A minibinder against an Aphanomyces Myb-like domain-containing protein

The starting design was an 86-residue minibinder that lay with its first helix against a Myb-like domain-containing protein from Aphanomyces. The target sequence may represent just one domain of that protein.

Target: MTTPLTRRNFTDEEDLLLLRQVSADMPFLARRGFVMDKWAQTAQALAGCEEFGRPDFDAKKANNRFNALIEAHRKSNQESSRASGISEEVTEKVMLLNCCRPLTMPRK

Starting design: SEYDEELYEQLFGKVYYMIYRALRLSKRELKAVYRQLKKSKKARKIFRKFLKSGKNIADVKIEIRREGDIAYVKVDGDELVLNLNQ

The early turns of binder helix 1 met the target's loop from R101 to R107. Farther along, binder K14 reached target S23 and M26, while binder Y16, Y17, Y20 and R21 gathered around the target helix bearing E92 and M95. Binder helix 2 added contacts through K27 and L30, and binder loop residues 56 to 58 rested near target M26 and L29.

All structures here were computed, and every verdict on binding came from assessing those models rather than from measurement. Each round applied edits to the best design so far, called the reference, which was initially the starting design.

Round 1. K14F+L30Q changed a lysine that hydrogen-bonded to the backbone of target S23 and lay against M26, along with a leucine touching target M95. The pair was predicted to be severely damaging. No reliable bound arrangement emerged. Phenylalanine cannot donate the lysine's hydrogen bond, and glutamine is a more polar neighbor for methionine, so either edit could have contributed.

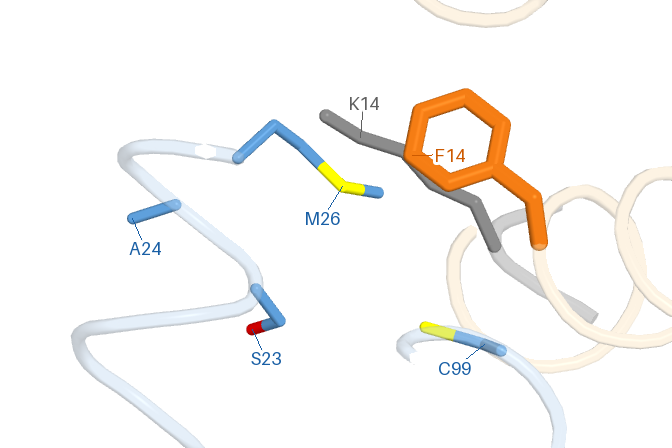
K14F near target S23, A24, M26 and C99, with the old side chain gray, the new one orange and target residues blue. The close-ups each come from a single predicted structure, whose polar contacts are dashed; the discussion ignores those that don't recur across predictions.

Round 2. In L7K+Y20F, the leucine had rested on target L103 and the tyrosine on target E92 and M95. The variant was expected to be a much weaker binder, and it could not be placed with confidence. Bringing a charge into a contact between two leucines was a plausible cost, though the loss of the tyrosine hydroxyl could not be excluded.

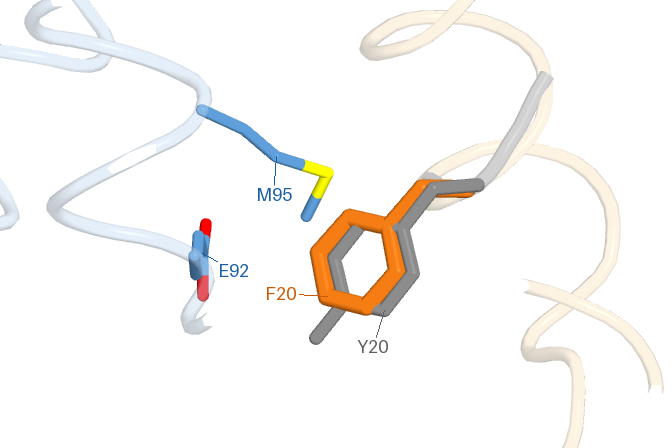
Y20F near target E92 and M95, with the variant superimposed on the earlier design's pose.

Round 3. K14E+N56L replaced two residues that hydrogen-bonded to the target backbone, the lysine at S23 and the asparagine at L29. Binding was predicted to be far weaker, with no dependable model of the complex. Glutamate would make a poor partner for a backbone carbonyl, and leucine has no polar side-chain group, so both bonds were probably forfeited.

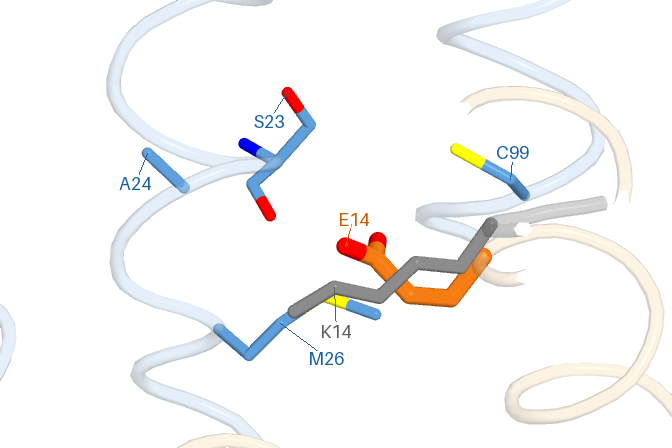
K14E beside target S23, A24, M26 and C99.

Round 4. Y17W+A58P altered a tyrosine that hydrogen-bonded to target E92 and nestled against E92, M95 and L96, plus an alanine touching target M26. The prediction was for a much weaker binder whose position remained uncertain. Tryptophan's larger ring may have fitted the tyrosine's site poorly, although this round could not separate that from an effect of the proline.

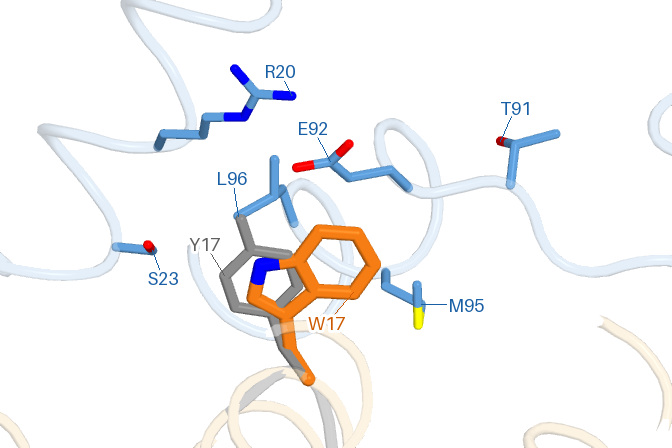
Y17W, overlaid on the earlier design's pose, among target R20, S23, T91, E92, M95 and L96.

Round 5. Y16H+A58P exchanged a tyrosine lying on target M95 and, again, the alanine beside target M26. This combination was predicted to be advantageous and became the reference. Binder H16 still met M95, while P58 touched both D25 and M26 of the target. Elsewhere, binder Y3 traded packing against target R107 for a hydrogen bond, and binder E2 and E6 lost interactions with target M105. Proline may have stiffened the loop and broadened its contact, but the credit belonged to the pair. Its presence here also pointed to Y17W as the likelier problem in round 4.

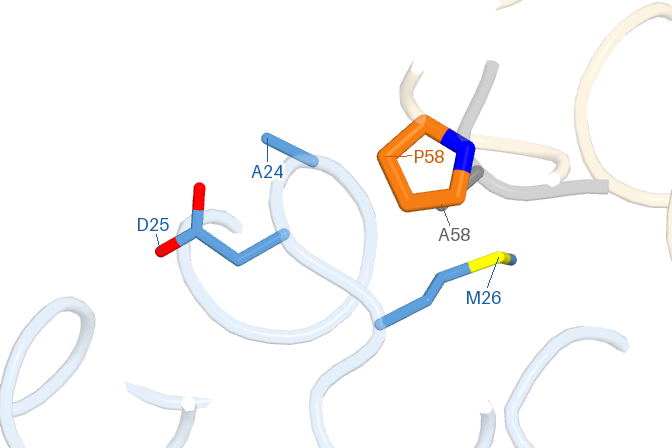
A58P next to target A24, D25 and M26.

Round 6. K14Y+R21Q removed the lysine at target S23 and M26 and an arginine that formed a salt bridge with target E92, while lying against the like-charged target R20. The variant was predicted to bind far more weakly, and no convincing complex was obtained. Any relief from repulsion by R20 was apparently outweighed by the loss of the salt bridge, the lysine's interactions, or both.

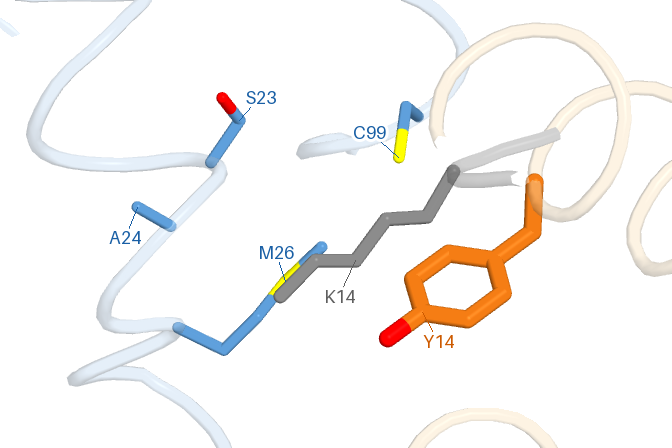
K14Y with target S23, A24, M26 and C99.

Round 7. Y17Q+N56E changed the tyrosine bonded to target E92 and an asparagine that, in this reference, only grazed target L29, A30 and R107. A weaker binder was expected. The binder shifted, placing Q17 against target M26 and E56 in a salt bridge with target R107. Binder Y3 and Q10 gained packing, but K14 lost its bond to target S23, and Y20 left target E92 and M95. The new contacts seemingly did not repay the loss of the aromatic cluster.

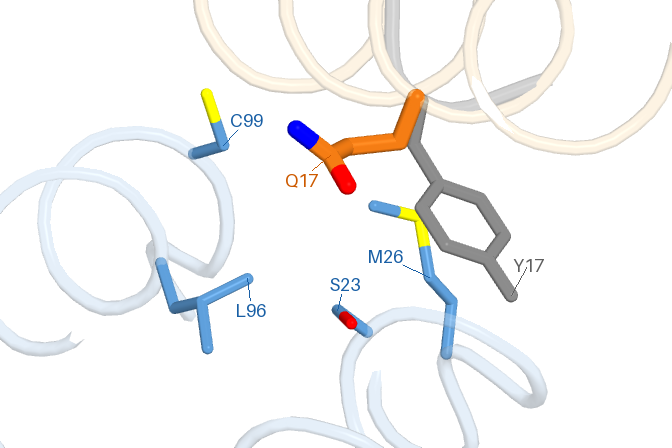
Y17Q near target S23, M26, L96 and C99, with the old binder superimposed on the new pose.

Round 8. H16M+Y17V replaced neighboring rings, the histidine on target M95 and the tyrosine on target E92, M95 and L96. These edits were predicted to be highly damaging and left the binding mode unresolved. Valine lacks tyrosine's reach and hydroxyl and is less suited to a helix, making it the more obvious suspect.

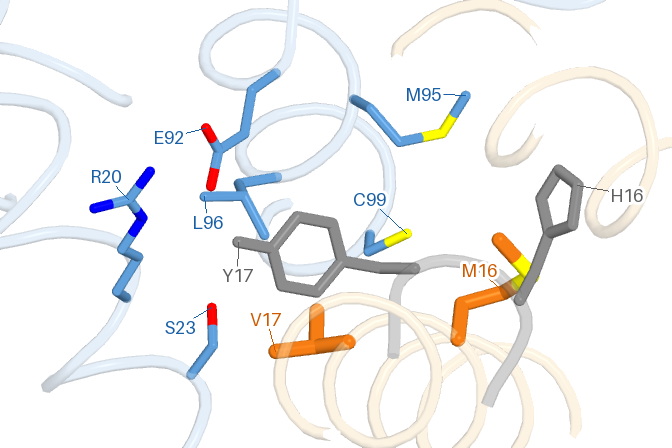
Y17V and H16M among target R20, S23, E92, M95, L96 and C99.

Round 9. G13N+Y34K involved a glycine that scarcely reached target C99 and a helix 2 tyrosine with no consistent target contact. The resulting design was predicted to bind more tightly and took over as the reference. Binder N13 hydrogen-bonded to the backbone of target N98 and fitted against N98 and C99, while K34 still had no regular partner. Filling the space beside the glycine with a small polar group was the likelier explanation, though an indirect effect of Y34K remained possible.

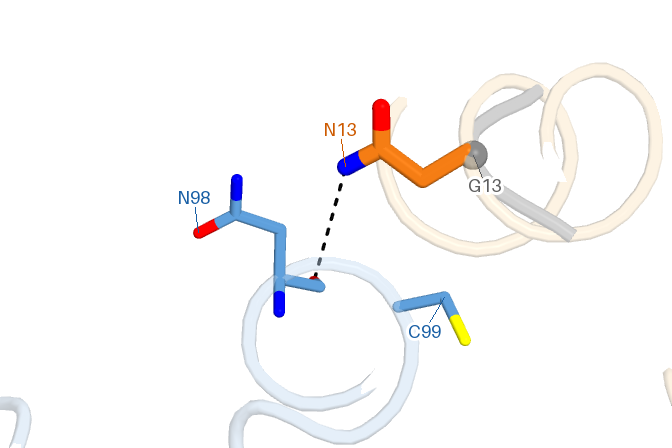
G13N beside target N98 and C99.

Round 10. E6A+E9M removed two glutamates. Binder E6 had touched target L103 and T104, hydrogen-bonding to both the side chain and backbone of T104, and E9 had formed a salt bridge with target R101 in this reference. The variant was expected to be a weaker binder. A6 only brushed L103, M9 found no lasting contact, and binder P58 lost its contact with target D25. The loss of polar attachments to the target loop probably accounted for the decline.

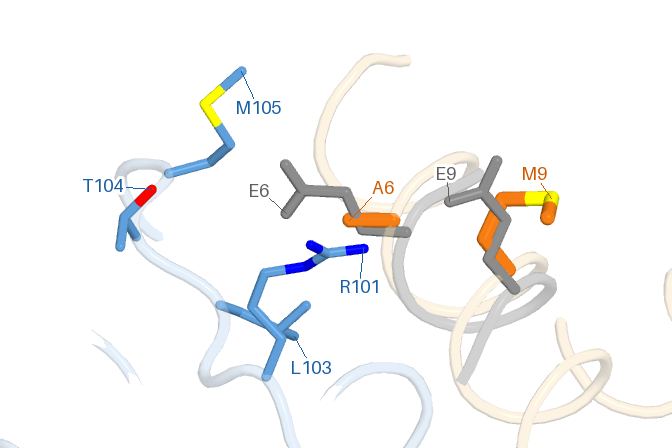
E6A and E9M facing target R101, L103, T104 and M105.

Round 11. E9K+R21H altered both sources of salt bridges, the glutamate paired with target R101 and the arginine paired with target E92. Much weaker binding was predicted. Binder K9 had no stable partner, H21 hardly reached E92, and E6 lost its bond to the backbone of target T104. Lysine would tend to repel R101, and histidine is shorter than arginine and mostly uncharged, so both ends of the helix may have loosened.

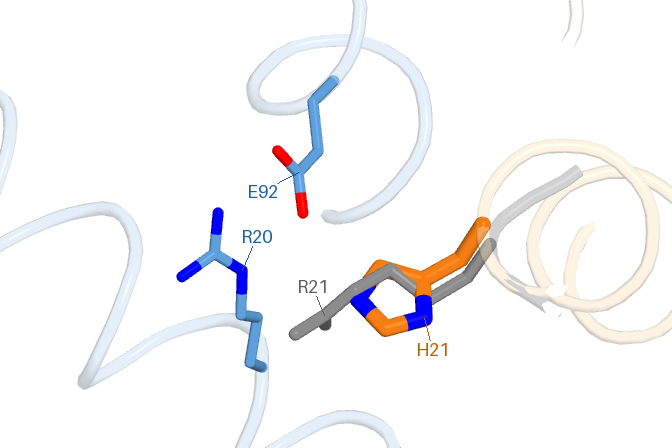
R21H near target R20 and E92.

Round 12. E2W+K14Y put aromatic rings in place of a glutamate touching target M105 and the lysine at target S23 and M26. The effect was predicted to be strongly damaging. Binder W2 kept the M105 contact, and Y14 lay against target M26 and C99 without bonding to S23. Binder E6 gave up target L103 and T104 for a salt bridge with R101, while Q10 gained a bond to the backbone of target C99. As with the other replacements of K14, losing its backbone bond may have unsettled the helix.

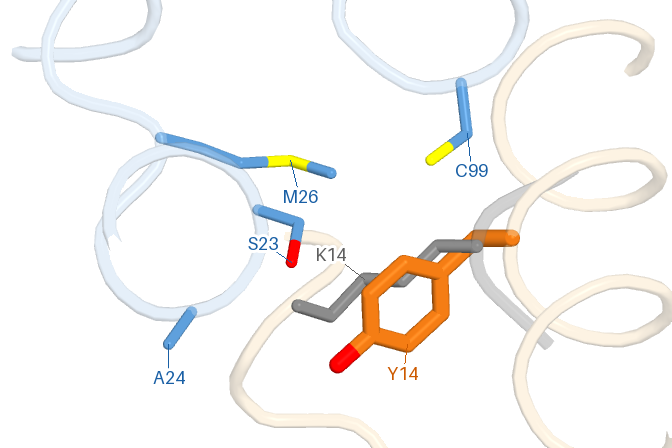
K14Y amid target S23, A24, M26 and C99.

Round 13. E6M+E9D revisited the glutamates bonded to target T104 and R101, respectively. The design was predicted to bind more weakly. Binder M6 touched target L103 but made no hydrogen bonds, L7 lost its own contact with L103, and D9 had no steady interaction. Aspartate preserved the charge but was presumably too short to reach R101, while methionine supplied packing alone.

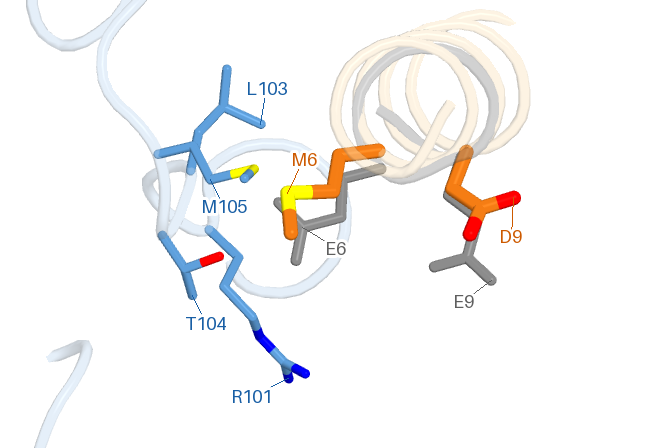
E6M and E9D alongside target R101, L103, T104 and M105.

Round 14. Y17F+R21Y changed two partners of target E92, the hydrogen-bonding tyrosine and the salt-bridging arginine. This variant was expected to be a far weaker binder. Binder F17 retained the packing on target E92, M95 and L96, and Y21 also leaned on E92, but both polar links were gone. That suggested the carboxylate needed bonding partners as well as a close fit.

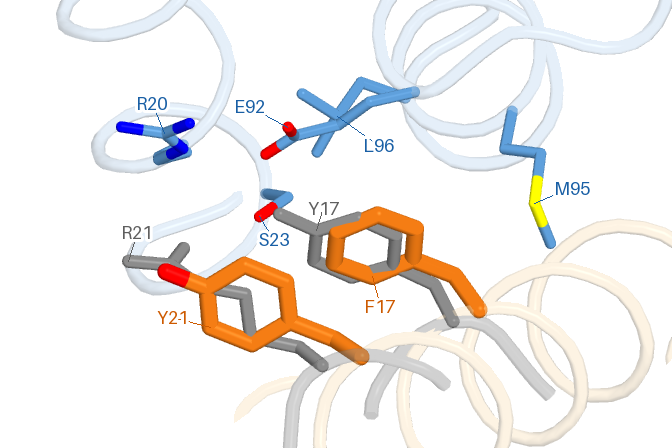
Y17F and R21Y with target R20, S23, E92, M95 and L96.

Round 15. E2L+E6Y replaced the glutamate on target M105 and the glutamate that touched target L103 and bonded to T104. The pair was predicted to be tolerated, with binding essentially unchanged, and was not carried forward. Binder L2 made no persistent contact, but Y6 spread across target L29, R101, P102 and L103 and hydrogen-bonded to the backbone of R101 and L103. Binder L7 lost target L103, and N56 lost its bond to target L29. Tyrosine's different hold on the loop may have roughly balanced these losses.

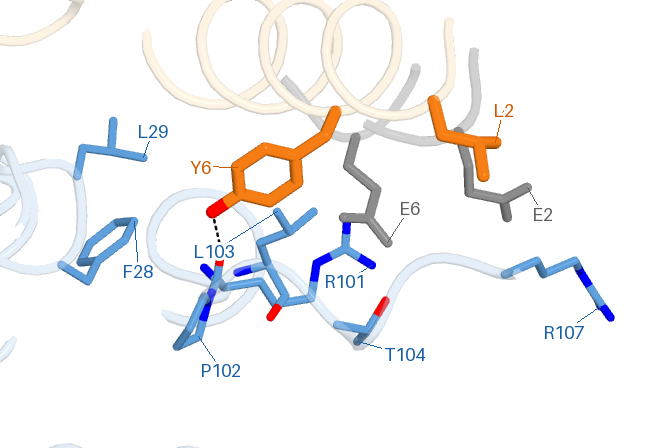
E6Y and E2L with target F28, L29, R101, P102, L103, T104 and R107.

Round 16. E6T+R21L exchanged the glutamate bonded to target T104 and the arginine paired with target E92. A large loss of binding strength was predicted. Binder T6 merely rested on target L103, L21 had no consistent contact, and N56 again lost its bond to target L29. Threonine was probably too short to bond to the loop, and leucine could not replace a charge pair.

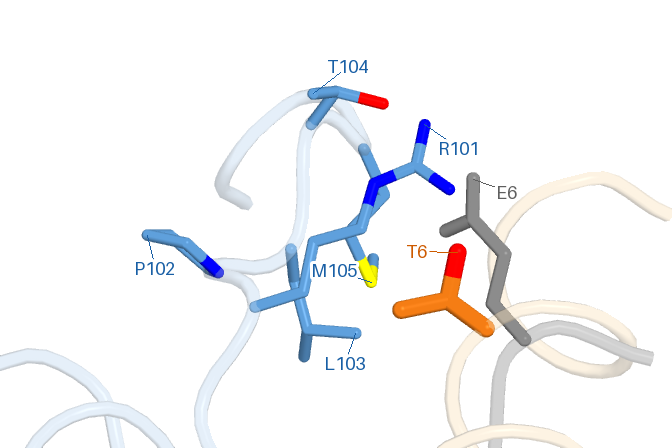
E6T near target R101, P102, L103, T104 and M105.

Round 17. E2Q+Q10N changed the glutamate touching target M105 and a glutamine that hydrogen-bonded to the backbone of target R101. The variant was expected to be a stronger binder and became the reference. Binder N10 kept the backbone bond, while Q2 only skimmed target T104. The shorter amide might have held that bond with less flexibility, but the contacts did not clearly explain the gain.

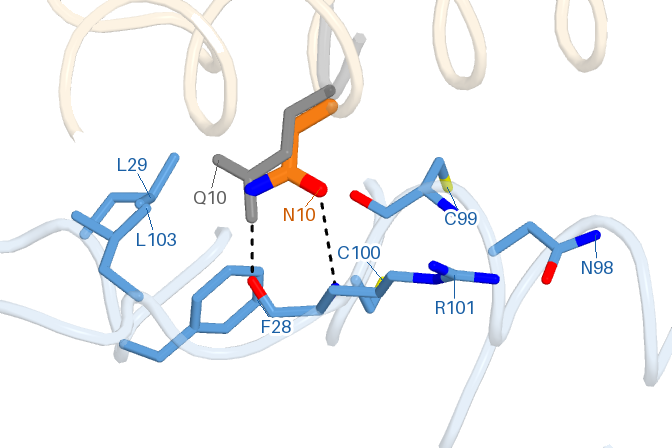
Q10N among target F28, L29, N98, C99, C100, R101 and L103.

Round 18. E6P+R21F again replaced the binder's links to target T104 and E92. The combination was predicted to be very damaging. Binder P6 made only marginal contact with target L103, as did F21 with E92, and Y3 no longer packed against L103. Beyond removing the polar interactions, the proline may have distorted the start of the helix.

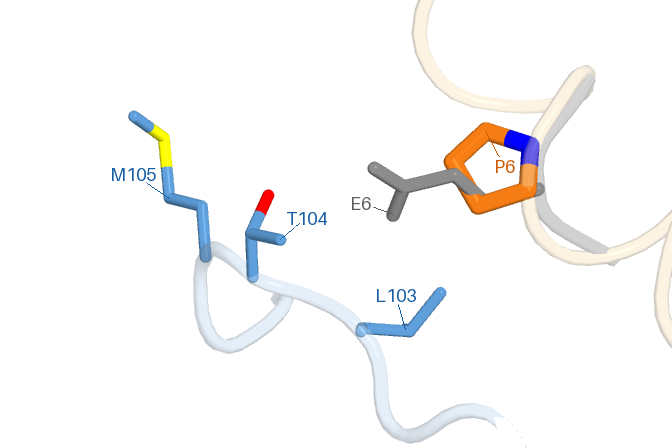
E6P beside target L103, T104 and M105.

Round 19. E6Q+R21H put polar but largely neutral side chains in place of the glutamate at target T104 and the arginine at target E92. This design was predicted to bind more weakly. Binder Q6 lay at the fringe of target P102 and M105, and H21 had little contact with E92. Neither reproduced the original bonds, suggesting that polarity alone was insufficient.

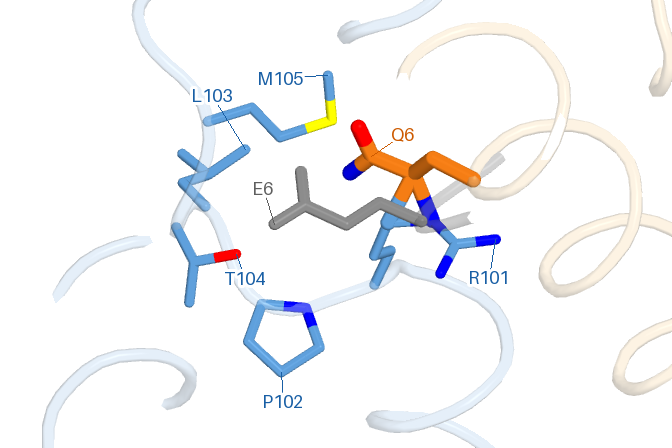
Q6 from the E6Q edit with target R101, P102, L103, T104 and M105.

The best design overall came from round 17 and carried E2Q+Q10N+G13N+Y16H+Y34K+A58P. It was predicted to bind far more tightly than the starting design, with a confidently modelled interface.

Final design: SQYDEELYENLFNKVHYMIYRALRLSKRELKAVKRQLKKSKKARKIFRKFLKSGKNIPDVKIEIRREGDIAYVKVDGDELVLNLNQ

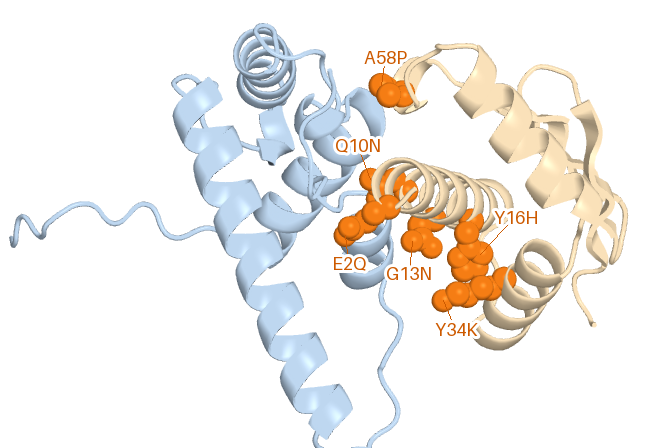
The whole final complex, with the target pale blue, the binder pale orange and side chains that differ from the start as orange spheres.

Because edits always came in pairs, preferences at single positions remained inferences. The predictions favored a binder helix that combined hydrophobic packing with well-placed polar bonds. Around target E92, M95 and L96, they favored tyrosine at binder position 17 for its ring and hydroxyl, and arginine at 21 for its reach and charge, supported by packing from Y20 and L30. They also favored lysine at 14, bonded to the backbone of target S23. Every variant that replaced K14, Y17 or R21 was predicted to bind more weakly.

At target N98, C99 and R101, the favored design offered asparagines at binder positions 13 and 10 to bond with the backbone. Position 6 appeared to need a side chain that hydrogen-bonded to the target loop, with glutamate retained and tyrosine tolerated, while Y3 and L7 covered target L103. Glutamate was also preferred at 9, although its salt bridge was not among the final model's contacts. Binder N56, I57 and P58 completed the interface at target D25, M26 and L29. The predictions argued against shortening the side chains that reached charged partners, putting a charge at position 7, and trading hydrogen bonds or salt bridges for packing alone.